Substitutions in a minibinder against a DUF2267 protein

An arginine stands among leucines and a methionine on the helical surface of the target, a DUF2267 domain-containing protein from Alphaproteobacteria. An 86-residue minibinder was modelled against this site. All structures and outcomes here came from calculation, not measurement.

Target sequence: MSTGLAVFDTTVQETNTWLKLIEQRLPPCDRGDAYSALRGVLHVLRDHLPQEAVLSLSAQLPMLVRGFVLEGWRPADNAPRIRDPEAFIEAVGRKLPDRFPREPMGAVEAVFQVLAEQVDRDEVDKIAGHLPAPLRTLWPAPGAASA

Starting binder: GRRRRRALLREMRELLEEVQEAARKGDPESDEKAAEFFVKFFVAADKYVRAAGPDDEEDLAEFGELVEVADEAFRAWIRRRRRRRR

Predicted structure:
């Protein structure tokens, strides 16, 4: 499809930028693996954040990423927080394809790093605050700027 | 195909009207409705892109306009909702 529309081109370009950044952090993963990692991690994150956090995060995602994050989610329902970091990682693993080339922890780390680069610091900090402490250390530390 | 994409555009138009009305009001019940309508809108938009083919510039132009309006409304609504929660 040739698209002359700025909105369509921008959304596709933004999505591809996110996938490239994830791919770079997950060798030997290809672009399709990066998509699976992004989707899987965001779905688990979505299912274990309060509604306000999911909505606020999604407003800062590329529109195409926003769409698949919101698919199947009911904003009126709040999911319980995961307190066990291994349960979070295992939940991500269940979302990944059988032939995913990396461990689920690697997918979580890569996606969190890209979120920290692409999403406002305040939002990243709020999301991290809803996670168990071992998972919070996977985000780039704000302490370099604020300590 | 084209039939699916045009059905999605129709759904997006209808959802955008509903969401703008609900988002303007700002009471808790209307905010819950707005959240639901925004979610449905962006899901439909994603499905449209996944179904897209090299065939209709007019439909793609409408898609772009709907998404641009909805995205701006969504970001504004998030900001207003944050202020109400302070």
């Amino acid at each position: 499809m040739s698209t002359g529309l700025a909105v369509f081109d921008t959304t596709v370009q933004e999505t591809n930028t996110w996938l490239k950044l994830i791919e770079q952090r997950l060798p030997p993963c290809d672009r399709g693996d990066a998509y699976s990692a992004l989707r899987g991690v965001l779905h688990v994150l979505r299912d274990h954040l309060p509604q306000e956090a999911v909505l606020s995060l999604s407003a800062q995602l590329p529109m195409l990423v926003r769409g698949f994050v919101l698919e199947g989610w009911r904003p009126a329902d709040n999911a319980p927080r995961i307190r066990d970091p291994e349960a979070f990682i295992e939940a991500v693993g269940r979302k990944l394809p059988d032939r995913f080339p990396r461990e689920p922890m690697g997918a979580v780390e890569a996606v969190f790093q890209v979120l920290a680069e692409q999403v406002d610091r305040d939002e990243v900090d709020k999301i991290a605050g809803h996670l168990p402490a071992p998972l919070r250390t996977l985000w780039p530390a704000p302490g370099a700027a604020s300590a | 195909g084209r039939r699916r994409r045009r059905a999605l555009l129709r759904e997006m138009r209808e959802l955008l009207e509903e969401v703008q009305e609900a988002a303007r009001k700002g009471d808790p019940e209307s905010d819950e409705k707005a959240a639901e309508f925004f979610v449905k809108f962006f899901v439909a938009a994603d499905k449209y892109v996944r179904a897209a083919g090299p065939d209709d510039e007019e439909d793609l132009a409408e898609f772009g306009e709907l998404v641009e309006v909805a995205d701006e409304a969504f970001r504004a609504w998030i900001r207003r909702r944050r202020r109400r929660r302070r």

That arginine, target R66, formed a salt bridge with binder D71. The binder's second and third helices covered the surrounding hydrophobic surface, including target F8, L55, M63 and L70. Each mutant was compared with the reference, the best design up to that point.

Mutant 1. With V43T, the binder was predicted to hold the target far less strongly. V43, in helix 2, had touched target L70 and E71, whereas threonine reached only E71. The two side chains are similar in shape, so the likely cost was putting a hydroxyl where a methyl had suited the leucine.

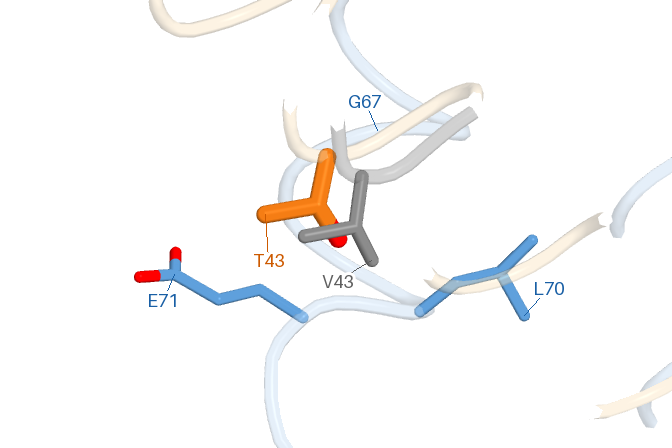
V43T near target G67, L70 and E71, with the old side chain gray, the new one orange and target residues blue. In every panel, a dashed line is a polar contact in that particular model; the text counts only contacts that most of the models share.

Mutant 2. As a result of V67A, predicted affinity increased. This helix 3 position kept its contact with target M63 but gave up V7, and binder A45 and R81 also lost contacts. Those losses do not explain a gain, though removing a β-branched residue may have favored the helix. V67A became the reference.

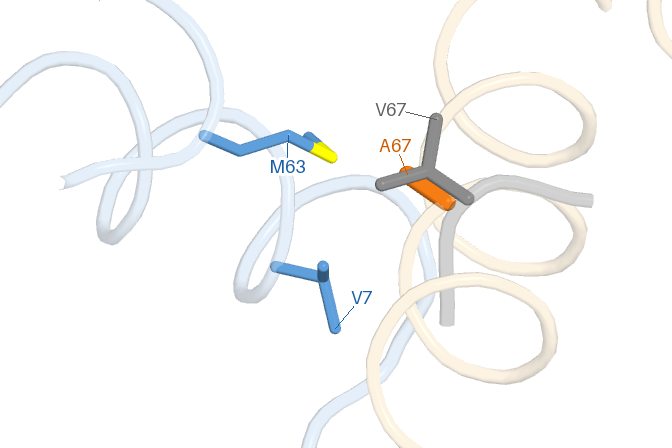
V67A beside target V7 and M63.

Mutant 3. Once F74W was made, the modelled interaction was severely undermined. F74, in helix 3, had lain against target L55, A59 and R66. Tryptophan kept L55 and A59 but traded R66 for L70, while binder V43 lost its own contact with L70. The larger ring probably disturbed the fit of both helices.

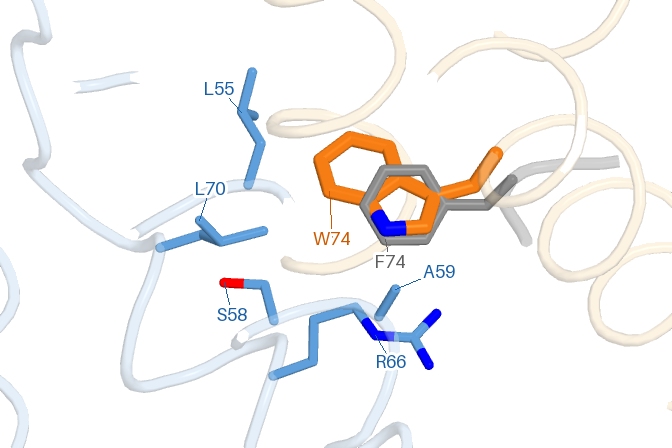
F74W among target L55, S58, A59, R66 and L70.

Mutant 4. Checked in silico, A67W/R75K looked like an upgrade. Where alanine had touched only target M63, tryptophan spanned V7, M63 and R66. Further along helix 3, lysine rested against target A59 without the backbone hydrogen bond that arginine had made, and still lay near the like charge of R66. Broader coverage by the indole is a plausible cause, but neither substitution was tested alone. Both were carried forward in the new reference.

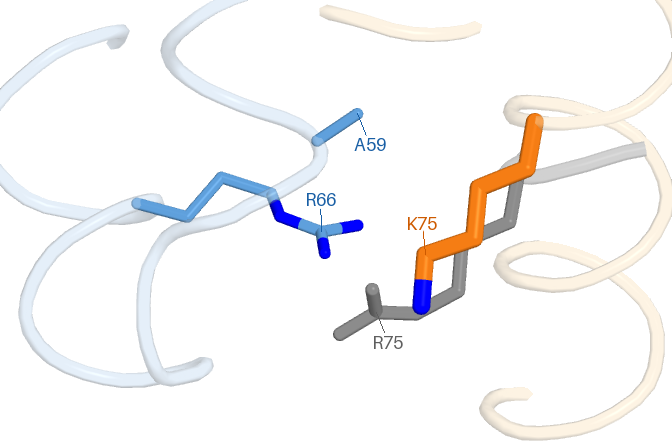
R75K beside target A59 and R66.

Mutant 5. Edited by F42T/R82F, the binder was expected to bind much less strongly. In helix 2, threonine still touched target R66 and L70, though it offers far less surface than phenylalanine. In helix 3, R82 had made a hydrogen bond to target S56 and a salt bridge to E123, which phenylalanine exchanged for nonpolar contact with E52 and L55. Either change could have been responsible.

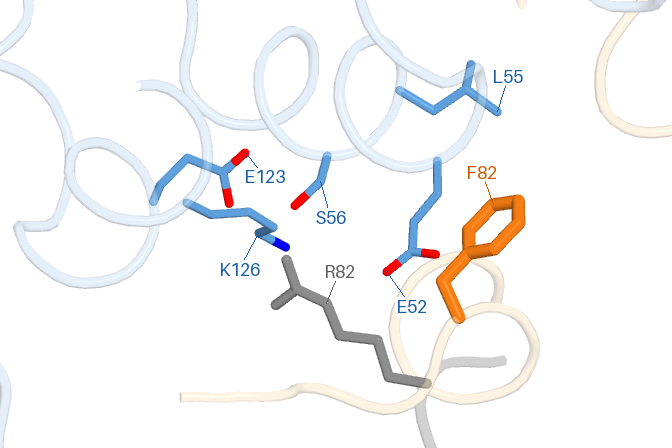
R82F among target E52, L55, S56, E123 and K126.

Mutant 6. Following A61E, computed affinity held about level. A61, in helix 3, had only grazed target G4, while glutamate formed hydrogen bonds with S2, T3 and the backbone of G4. Bonds to a probably flexible chain end may be worth little, since they compete with water. The substitution was not kept.

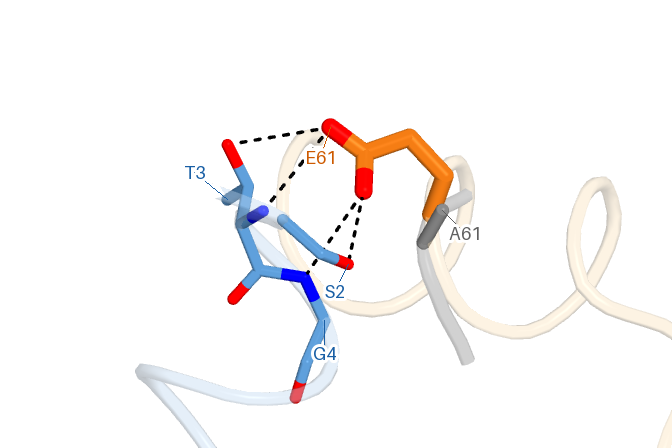
A61E near target S2, T3 and G4.

Mutant 7. With D46A in place, the predicted interaction was essentially preserved. D46, in helix 2, had sat against target G67, close to the negative charge of E71. Alanine removed that pairing of like charges and touched L64 instead. Any repulsion was apparently mild, and the reference kept its aspartate.

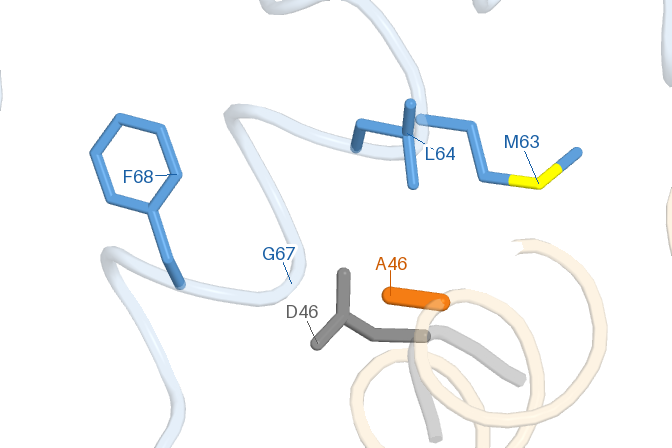
D46A near target M63, L64, G67 and F68.

Mutant 8. In the model, D46A/R50M looked like a wash. A46 touched target L64 and G67. One turn along helix 2, R50 had brushed target Y35, L64 and F68, and methionine settled against L64. Since D46A alone had also been neutral, the added hydrophobic contact seemed to contribute little.

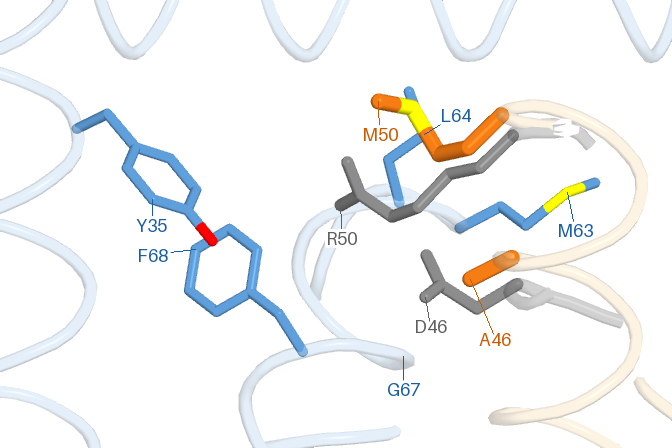
D46A/R50M near target Y35, M63, L64, G67 and F68.

Mutant 9. Given V39M, the binder was predicted to bind less strongly. V39, in helix 2, had nestled against target L70 and W73. Methionine kept both and reached P75 as well, while distant binder R85 lost its salt bridge to target E52. The longer, more flexible side chain may have fitted poorly despite its extra reach.

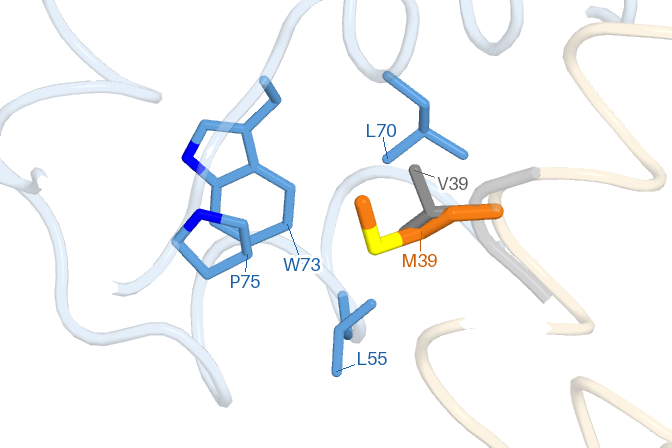
V39M near target L55, L70, W73 and P75.

Mutant 10. After D46A/F63W, predicted affinity stayed about the same. A46 again touched target L64. In helix 3, F63 had contacted only target M63, whereas tryptophan added V7 and F8, and binder L60 gained G4 and F8. There was evidently room for a larger ring here, but filling it brought no computed benefit.

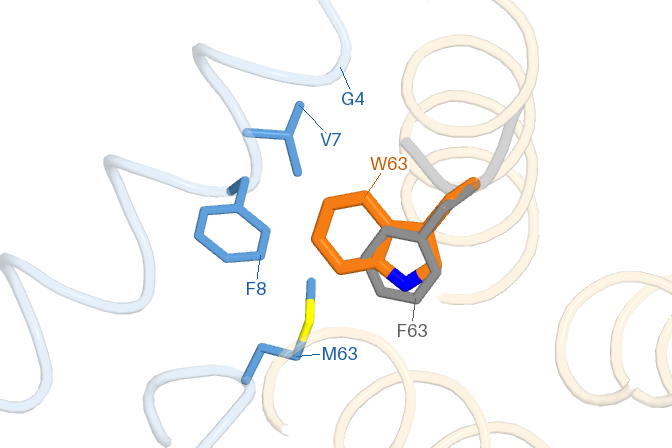
F63W among target G4, V7, F8 and M63.

Mutant 11. Once A61E/I78V was introduced, the modelled interaction remained much as in the reference. E61 touched target T3 and again bonded to the backbone of G4. In helix 3, valine retained the contact I78 had made with target L55 and added S56. A slightly smaller hydrophobic side chain appeared sufficient there.

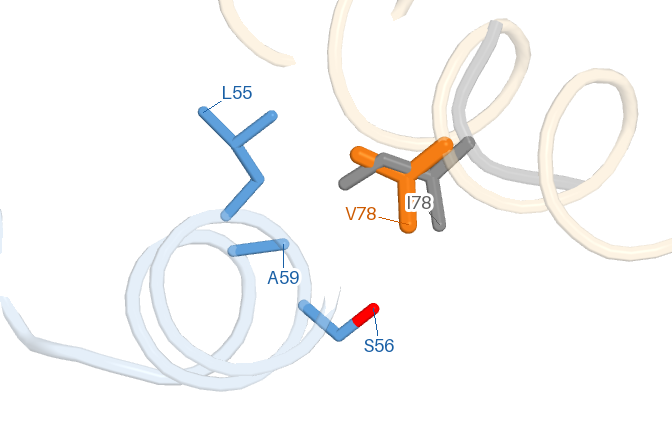
I78V near target L55, S56 and A59.

Mutant 12. Evaluated computationally, V49Y looked neither better nor worse. V49, in helix 2, had met target F8 and L64. Tyrosine kept both and added M63, and binder F63 regained F8. This patch seemed to accommodate extra bulk without rewarding it.

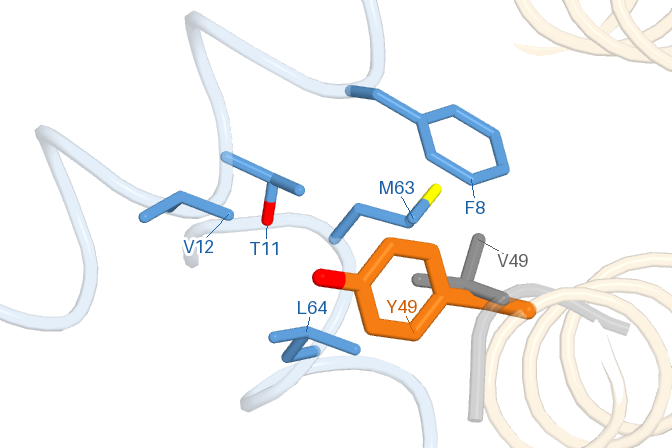
V49Y among target F8, T11, V12, M63 and L64.

Mutant 13. Carrying F42H, the binder was expected to bind far less strongly. Histidine kept the contacts F42 had made with target R66 and L70 and even added a hydrogen bond to R66, but neighboring binder V43 lost L70. A smaller, polar ring was probably a poor cover for the leucine and the arginine's aliphatic stem. This suggested that F42T could have contributed to the predicted loss in mutant 5.

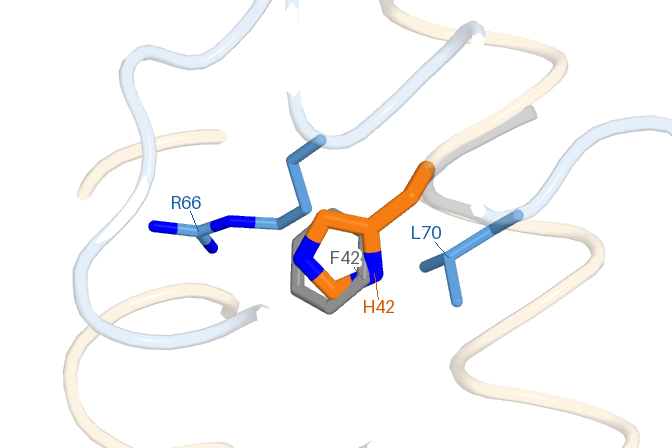
F42H beside target R66 and L70.

Mutant 14. With V39T/D46A, computed affinity was roughly unchanged. Threonine kept the contact V39 had made with target L70 but lost W73, while A46 touched L64 and G67. Taken with V39M, this suggested that compact shape mattered more than strict hydrophobicity at position 39. The same valine-to-threonine exchange had fared very differently at position 43.

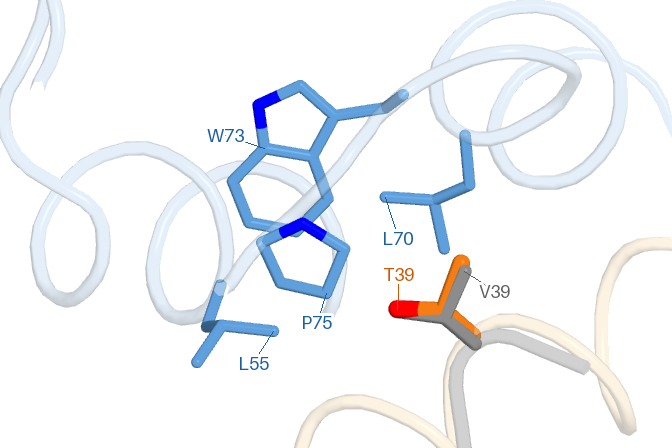
V39T near target L55, L70, W73 and P75.

Mutant 15. When E65R/W77F was made in helix 3, the predicted interaction was weakened. E65 had no lasting contact with the target, and arginine only skimmed T3. W77 had leaned on target L55, which the smaller phenylalanine no longer reliably reached. That lost contact is a plausible cause, although the charge reversal cannot be excluded.

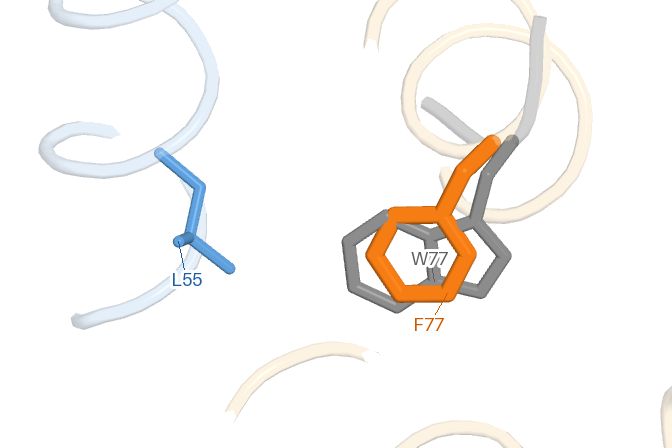
W77F beside target L55.

Mutant 16. Tested in silico, F63I looked like an even trade. Isoleucine touched target F8 in place of M63, and binder L60 gained F8 while V49 lost L64. Together with F63W, this suggested that the position accepted hydrophobic side chains of quite different shapes. The reference stayed as it was.

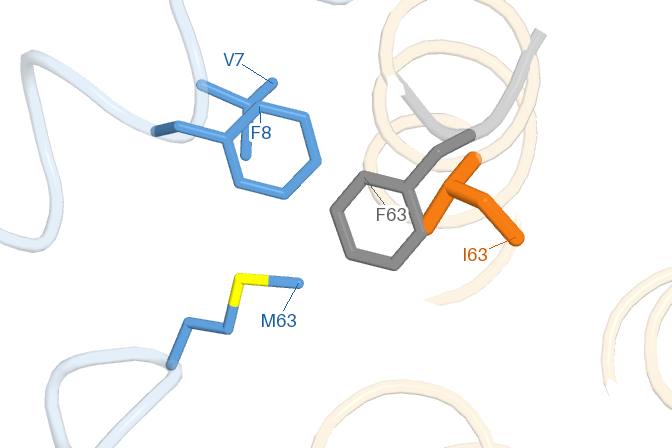
F63I near target V7, F8 and M63.

The best design overall was mutant 4, which differed from the start by V67W/R75K. It was predicted to bind far more strongly than the starting binder, with a confidently modelled interface.

Final binder: GRRRRRALLREMRELLEEVQEAARKGDPESDEKAAEFFVKFFVAADKYVRAAGPDDEEDLAEFGELWEVADEAFKAWIRRRRRRRR

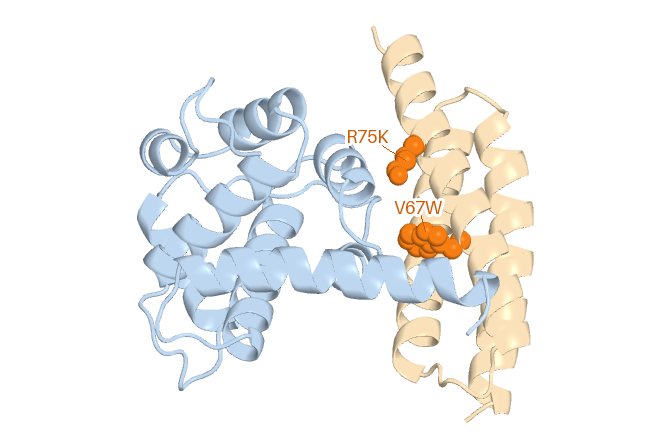
The final complex, with the target pale blue, the binder pale orange and the side chains that differ from the start as orange spheres.

The predictions favored close-fitting nonpolar cover over target L55, A59, L70 and the stem of R66. Binder F42, V43 and F74 were the most clearly sensitive positions, favoring phenylalanine at 42 and 74 and a hydroxyl-free valine at 43. Position 39 preferred a compact side chain. Tryptophan at 67, paired with K75, gave the best design, and W77 against target L55 appeared worth keeping. Binder D71, R81, R82 and R85 supplied salt bridges to target R66, E52 and E123, though their separate value was not established.

Binder positions 46, 49, 50, 61, 63 and 78 tolerated the substitutions tried, some only in pairs, without predicted gain, even where contacts were added. The changes to avoid, according to the predictions, were polar side chains at 42 or 43, a larger ring at 74 and a long side chain at 39.